Mutating a minibinder against a GRAM domain-containing protein

The target is a GRAM domain-containing protein from Bacillaceae, or possibly one domain of it: MIEKKGMVRVSFTELNKETVLINKVNANLFRGMEAVGGKLTITNQRLIFTSHSLNIQAGTTDIPMSEIATVRKRNTMGLIPNGMSVILKNGTEHKFVVWKRDMLIKTILDNMGS

The starting minibinder is: DDEEIARNLRRFKRKTKRDMKKLNKAFRKFLKSGGKSKAARRRSIRLMTKISGTILDYAGKIPGQKEKNKLYRAMDKIADEL

In silico complex, binder last:
């Protein structure tokens, strides 16, 4: 079942089904002070943010669970208790504003070993 | 459709303008207290939280970043003083 070069990435890994855990909830993703609006989906394998922005093609941010170092609460602008930071192993920080952040944080933490 | 987007934008502007007026009033009270009114500070933070929630609720209902960015920039200036 070991990976071979070319077409043979067909293994037990391909039998793992990606399951949607949280589907298309409203989210803002901060780029500096810009709050990019969109939808956040969480599967057992990754986070998917699709922006509603019209300044380019519909933007999508894909974050595999394996790349996440941790997730924690964040106070937006230092004061507003509605933020969730997804911190990657490479040091990148994705700053989200979401409803029910405790539930989303738990969902991500429970699936980071996928 | 374009008509639904226009209705959502009008509603969004109305709700956030009302709440921004309340926020500015609470912030002015905070400033008049010399930055000492804990009640005015808490109300300002609650109103910023409410406005952020409205921005979130409209995340998929209005296009563009202009209206949202204007609100967050205004709130950031207030937050710097709180």
């Amino acid at each position: 079942m070991i990976e071979k070069k070319g077409m043979v990435r067909v293994s037990f890994t391909e039998l793992n089904k990606e399951t949607v855990l949280i589907n298309k909830v409203n989210a803002n993703l901060f780029r500096g002070m810009e709050a990019v609006g969109g939808k956040l989906t969480i599967t057992n394998q990754r986070l998917i943010f699709t922006s509603h922005s019209l300044n380019i093609q519909a933007g999508t941010t894909d974050i595999p669970m394996s790349e996440i170092a941790t997730v924690r609460k964040r106070n937006t602008m230092g004061l507003i208790p509605n933020g969730m930071s997804v911190i990657l192993k490479n040091g990148t920080e994705h700053k989200f504003v979401v409803w029910k952040r405790d539930m989303l944080i738990k969902t991500i933490l429970d699936n980071m070993g996928s | 459709d374009d008509e639904e987007i226009a209705r959502n934008l009008r509603r969004f502007k109305r709700k956030t303008k009302r709440d921004m007026k309340k926020l500015n009033k609470a912030f002015r009270k905070f400033l008049k207290s010399g930055g000492k009114s804990k009640a005015a500070r808490r109300r300002s933070i609650r109103l910023m939280t409410k406005i952020s929630g409205t921005i979130l609720d409209y995340a998929g209902k209005i296009p563009g970043q202009k209206e949202k960015n204007k609100l967050y920039r205004a709130m950031d200036k207030i937050a710097d003083e709180l």

All structures and outcomes here are model predictions, and none has been tested by experiment.

S52, in the binder's second helix, hydrogen-bonds to target N82. Does the S52R variant bind more tightly than the starting design, our first baseline? No, predicted binding is far weaker. The model finds no convincing placement for the binder, perhaps because a long, charged arginine cannot fit where serine does.

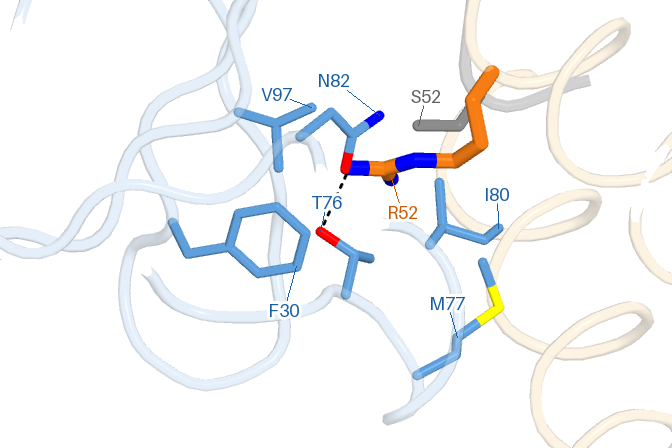
S52R near target F30, M77, I80, N82 and V97, with the old side chain in gray, the new one in orange and target residues in blue. These views use one predicted model apiece and draw its polar contacts as dashes; the text counts only contacts that most of the models share.

On the same helix, T49 rests against target I80. Does T49V push affinity up or down? Down, the model predicts, so threonine stays. Valine only grazes target I80 and P81, and the looser fit may be the cost, although binder Y72 gains a hydrogen bond to target N28.

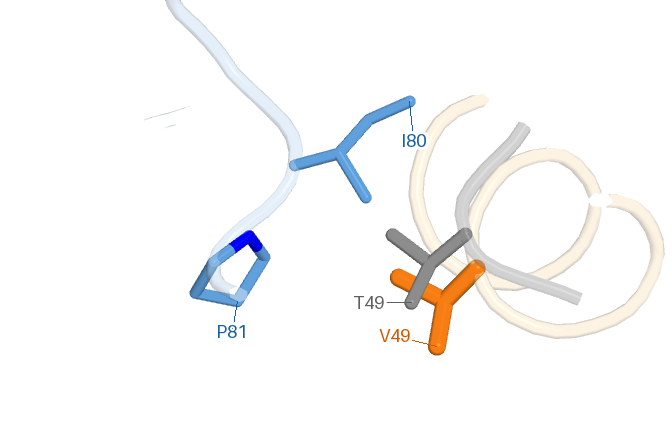
T49V beside target I80 and P81.

Q65, in a binder loop, lies against target V36. What effect does Q65D have on affinity? Predicted affinity increases, and this variant becomes the baseline. Aspartate keeps the V36 contact and hydrogen-bonds to the backbone of target G37, suggesting that a short acceptor suits this strand. Elsewhere, binder A59 loses touch with G37, and the bond from binder Y72 to target N28 appears here too.

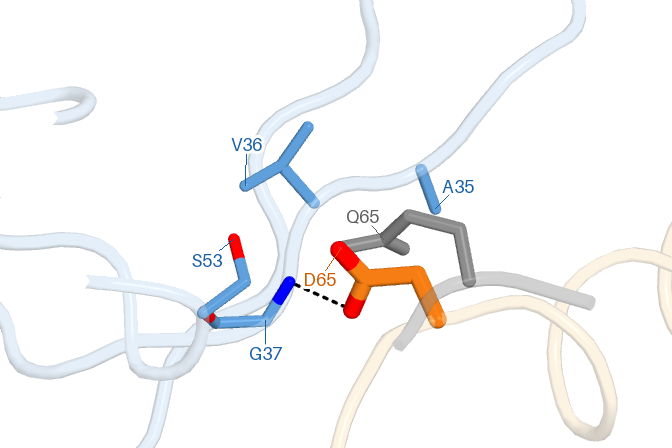
Q65D with target A35, V36, G37 and S53.

In the binder's second helix, I45 touches target L79, while L56 nestles among target N26, A27, V97, V98 and W99 and bonds to N26 through its backbone. Do I45V and L56W together reduce the binder's hold? Yes, the predicted hold is greatly reduced, and neither is kept. Valine scarcely reaches L79. Tryptophan retains a hydrogen bond to N26 but loses A27 and V97, and binder D57 loses its bond and contact with W99. The large ring may fit poorly, though either mutation could contribute.

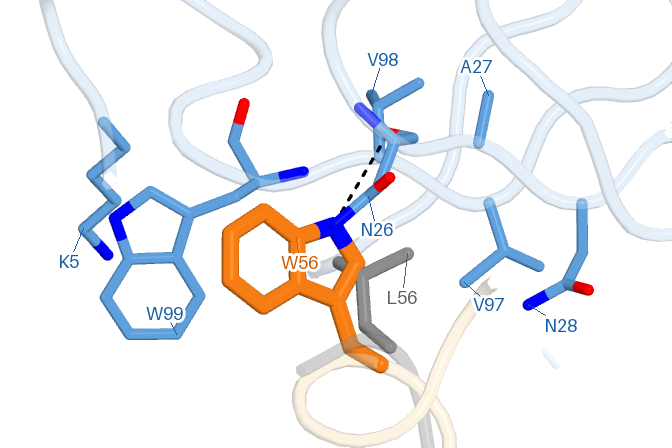
L56W among target N26, A27, N28, V97, V98 and W99.

Binder R41, earlier in that helix, just brushes target L79. Is binding lost when R41M is paired with L56D, which replaces the same enclosed leucine? Yes, predicted binding declines steeply, and no reliable complex emerges. Burying a charge beside the target's valines and tryptophan would probably be costly, but this variant cannot separate that from the effect of R41M.

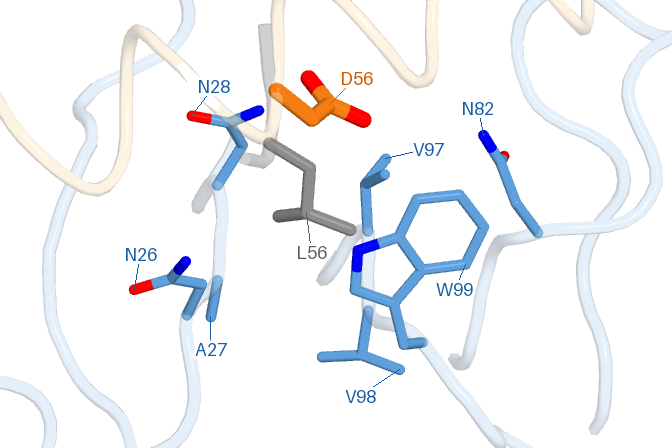
L56D, laid onto the baseline's pose, near target N26, A27, V97, V98 and W99.

L56F alone puts an aromatic ring in leucine's place between target N26, A27 and V97 to W99. Does this variant bind more tightly than the baseline? No, it is predicted to bind far more weakly, with no dependable docking position. Being hydrophobic is apparently not enough, and the site probably needs leucine's size and branched shape.

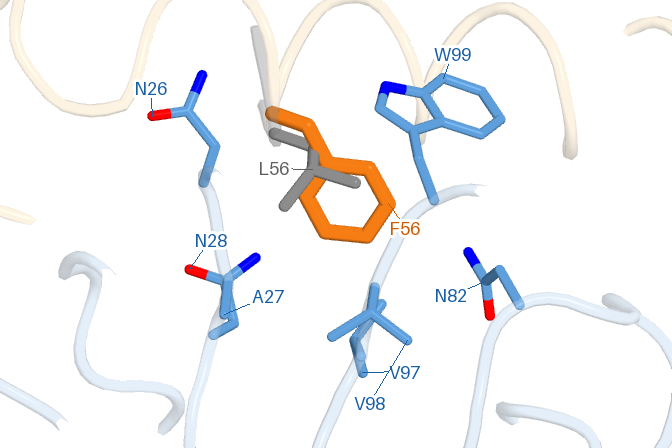
L56F with target N26, A27, V97, V98 and W99.

Y72, in the binder's third helix, hydrogen-bonds to target N28 and lies against F30, A35 and M77. Which way does Y72I move affinity? Neither way, the prediction suggests, so tyrosine stays. Isoleucine keeps F30 and M77 but gives up N28 and A35. New interactions may compensate: binder S52 touches target I80, binder A59 touches target G37, and binder D57 forms a backbone hydrogen bond to target N26.

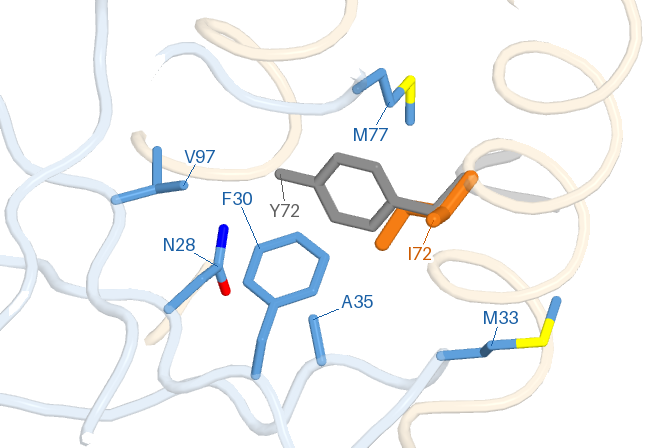
Y72I among target N28, F30, A35 and M77.

A turn farther along, binder D76 sits against target M33 and M77. How does D76L affect affinity? It has no discernible predicted effect and is not carried forward. Leucine touches the same methionines, so simply exchanging a charge for a greasy side chain seems to add little here.

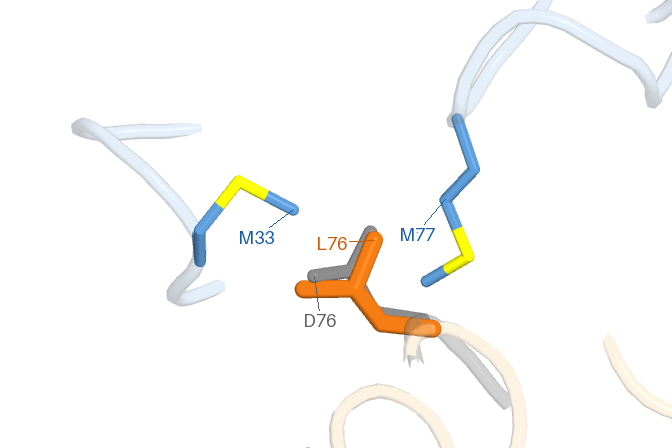
D76L beside target M33 and M77.

N69, also in the binder's third helix, touches target E34 and A35, hydrogen-bonding to E34 and to the A35 backbone. Does N69Q loosen the binder's hold? Yes, the modelled hold is reduced, and asparagine stays. Glutamine trades those interactions for a hydrogen bond to the backbone of target M33. Its extra carbon probably carries the amide past the partners that asparagine reaches.

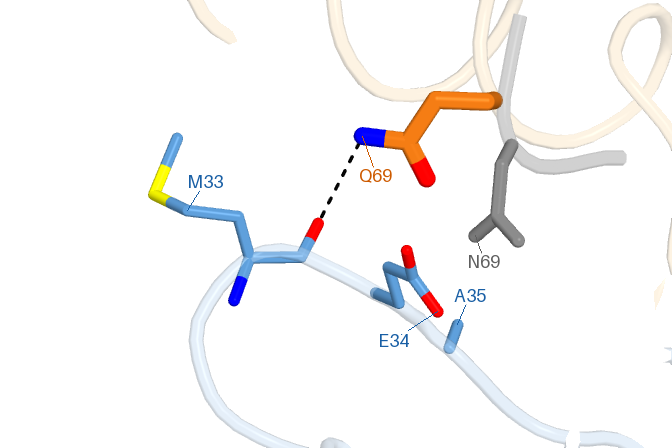
N69Q with target M33, E34 and A35.

M75, on the same binder helix, leans on target M77. Is binding lost with M75A? Yes, computed binding falls sharply, and the model cannot settle on a bound arrangement. Alanine may leave a gap against M77, or remove support for the binder's own fold.

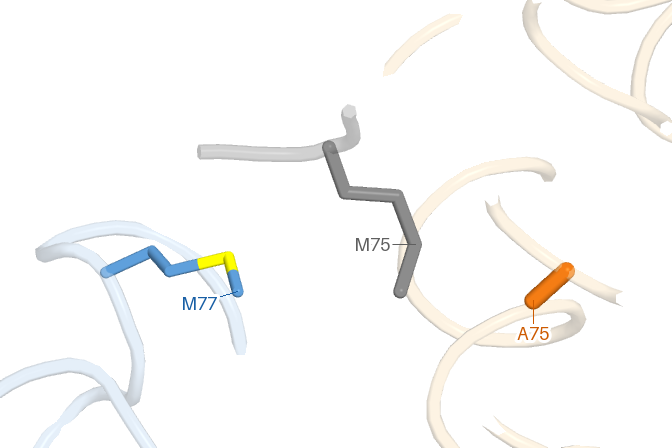
M75A, laid onto the baseline's pose, beside target M77.

Back in the binder's second helix, M48 contacts target I80. Does the M48V variant bind more tightly than the baseline? No, predicted binding is essentially unchanged, and methionine is retained. Valine touches both I80 and M77 of the target. Binder D57 and A59 gain backbone hydrogen bonds to target N26 and G38, respectively, while A59 loses its N26 contact and binder A79 replaces L82 against target L79. These shifts may cancel out.

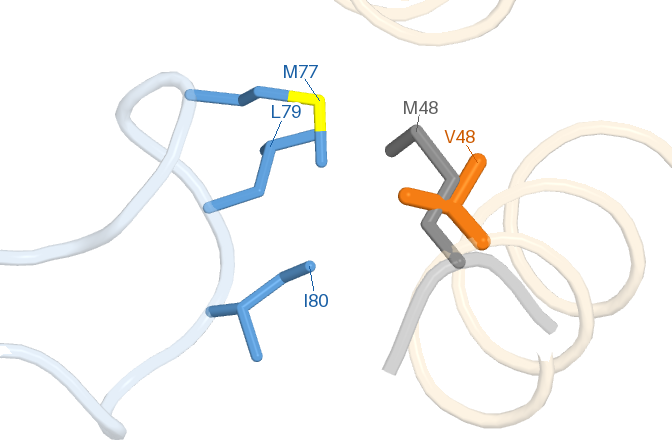
M48V near target M77, L79 and I80.

Binder T49 still rests against target I80. Does T49I raise or lower affinity? Neither, by prediction, and the baseline stands. Isoleucine leans on target P81 instead. Threonine's hydroxyl therefore seems dispensable, and isoleucine's longer reach may supply a contact that valine hardly makes.

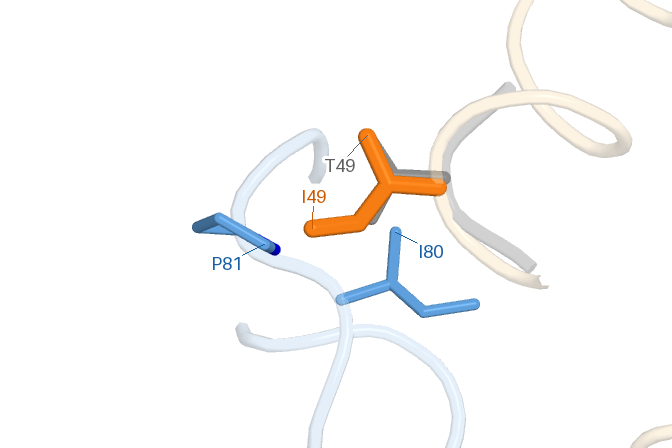
T49I beside target I80 and P81.

A59, in the loop after the binder's second helix, touches target N26. What does A59S do to affinity? Predicted affinity increases, making this the new baseline. Serine keeps the N26 contact and adds a hydrogen bond to target H52. A hydroxyl probably suits this polar spot because it finds a partner while adding little bulk.

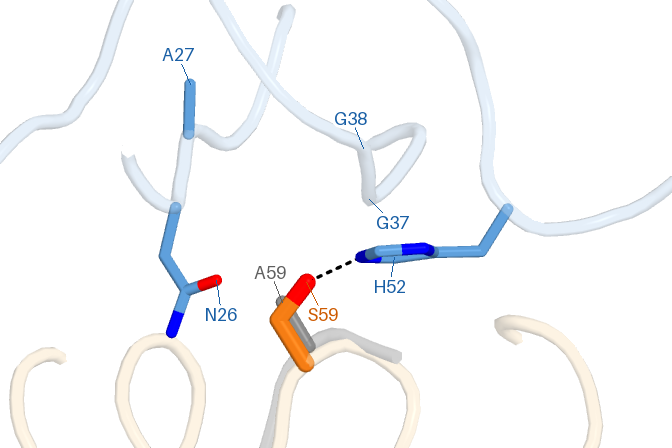
A59S with target N26, G37, G38 and H52.

Binder Y72 contacts target N28, F30, A35 and M77, and binder D76 meets target M33 and M77. Do Y72E and D76R together weaken the hold? Yes, the predicted hold is reduced, and both are dropped. Glutamate retains only M77, while arginine keeps both methionines and bonds to the M33 backbone. Binder G60 and N69 lose their hydrogen bonds to target H52 and E34, respectively, and binder D65 leaves target V36. Losing hydrophobic cover over F30 is a plausible cause, but neither mutation is tested alone.

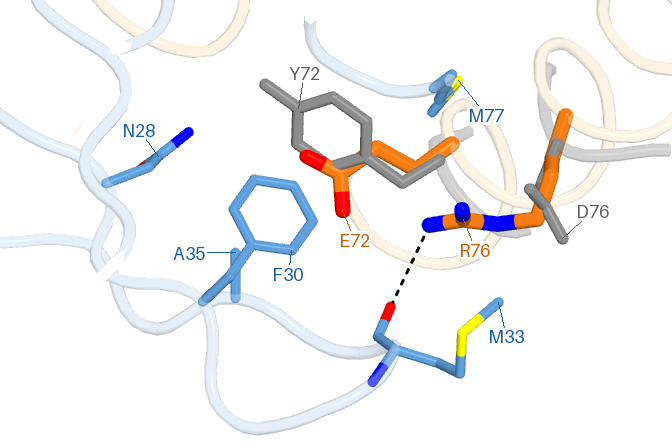
Y72E and D76R among target N28, F30, M33, A35 and M77.

L56K places a lysine where binder L56 meets target N26, A27 and V97 to W99. Is binding lost? Yes, predicted binding drops a long way, with no trustworthy placement on the target. Lysine has a hydrocarbon stem, but its charged tip and unbranched shape probably suit this largely nonpolar site poorly.

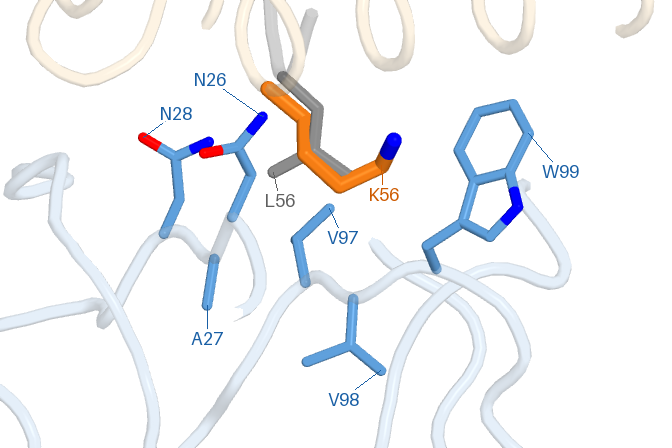
L56K among target N26, A27, V97, V98 and W99.

Binder N69 hydrogen-bonds to target E34 and the A35 backbone. Does the N69H variant bind more tightly than the baseline? No, predicted binding is weaker, so asparagine remains. Histidine touches both residues and keeps the A35 bond, but not the one to E34. Binder R73 also loses its salt bridge to E34, and binder D65 loses target V36 and G37. As with glutamine, a larger side chain seems to disturb the fit along this strand.

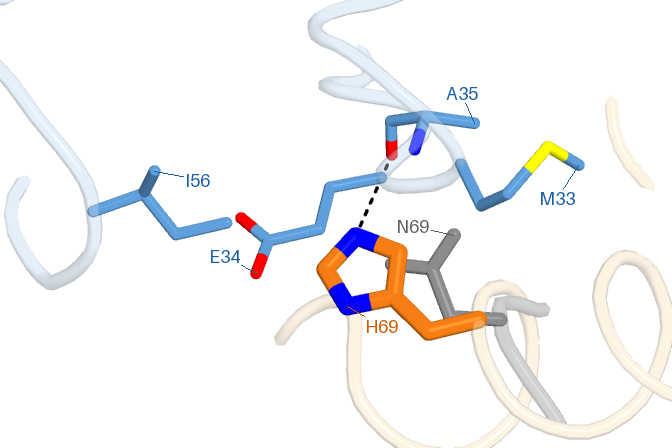
N69H with target M33, E34 and A35.

Binder K68 only skims target N28, A35 and G37, while binder D76 lies against target M33 and M77. Do K68A and D76W together push affinity up or down? Up, according to the model, and both enter the baseline. Alanine makes no lasting target contact. Tryptophan touches both methionines and hydrogen-bonds to the M33 backbone. Binder A79 now reaches target M77, though binder N69 loses its bond to target E34. A broad ring that can donate a hydrogen bond may offer more than leucine does, but removing the lysine could also account for the gain.

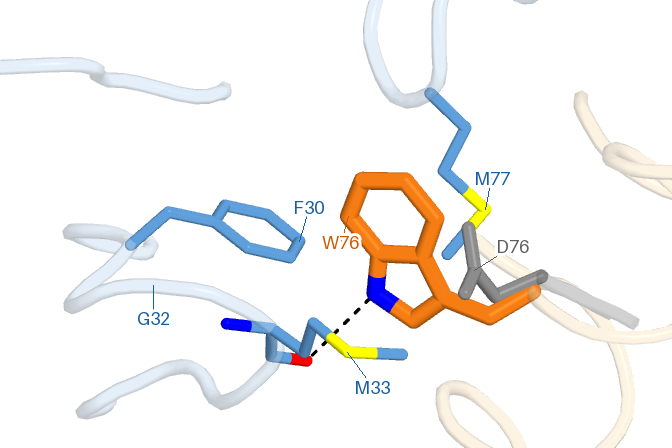
D76W near target F30, G32, M33 and M77.

I55, in the binder's second helix, lightly touches target N28, and binder S59 now hydrogen-bonds to target H52 and the G38 backbone. How do I55S and S59K together affect affinity? Predicted affinity decreases, and neither is kept. S55 remains in slight contact with N28. K59 touches target N26 and G37 and bonds to N28, but gives up both of serine's bonds, and binder A79 leaves target M77. Lysine may be too long for serine's partners, although I55S could share the responsibility.

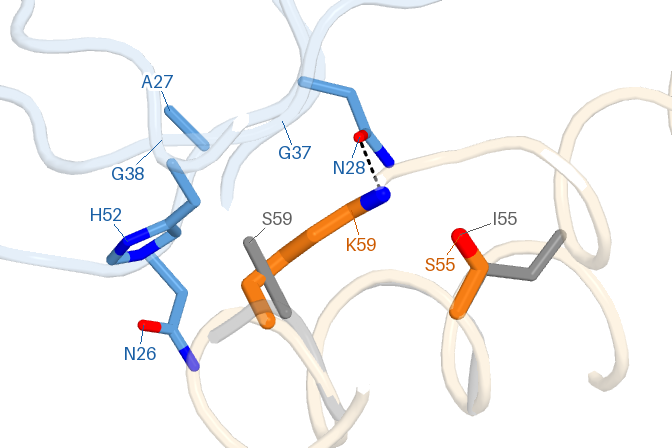
S59K, from the variant that also carries I55S, with target N26, N28, G37, G38 and H52.

Which design is best overall? It is the one carrying A59S, Q65D, K68A and D76W, which is predicted to bind far better than the start: DDEEIARNLRRFKRKTKRDMKKLNKAFRKFLKSGGKSKAARRRSIRLMTKISGTILDYSGKIPGDKEANKLYRAMWKIADEL

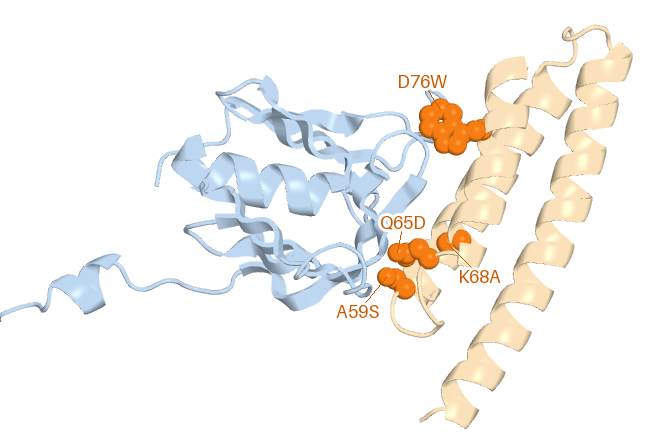
The whole final complex, with the target in pale blue, the binder in pale orange and the side chains that differ from the start as orange spheres.

So what does this target want from a binder? The predictions favor leucine at binder position 56, against target N26, A27 and V97 to W99, with D57 beside it bonding to W99. They also favor keeping serine at binder position 52, facing target N82, and methionine at 75, against target M77. Every variant tried at 52, 56 or 75 brings a large predicted loss.

Along the target's E34 to G38 strand and nearby H52, the predictions favor compact hydrogen-bonding side chains on the binder: serine at 59, aspartate at 65 and asparagine at 69, supported by the salt bridge from R73 to E34. Over target F30, M33 and M77, they favor tyrosine or isoleucine at binder position 72, and tryptophan at 76 in combination with alanine at 68. Near target I80 and P81 there is some freedom, with methionine or valine tolerated at binder position 48 and threonine or isoleucine at 49.

The predictions argue against aromatic or charged residues at binder position 56, arginine at 52, alanine at 75, valine at 49, and glutamine or histidine at 69. They also disfavor the pairs Y72E with D76R and I55S with S59K, without showing which member of each pair is responsible.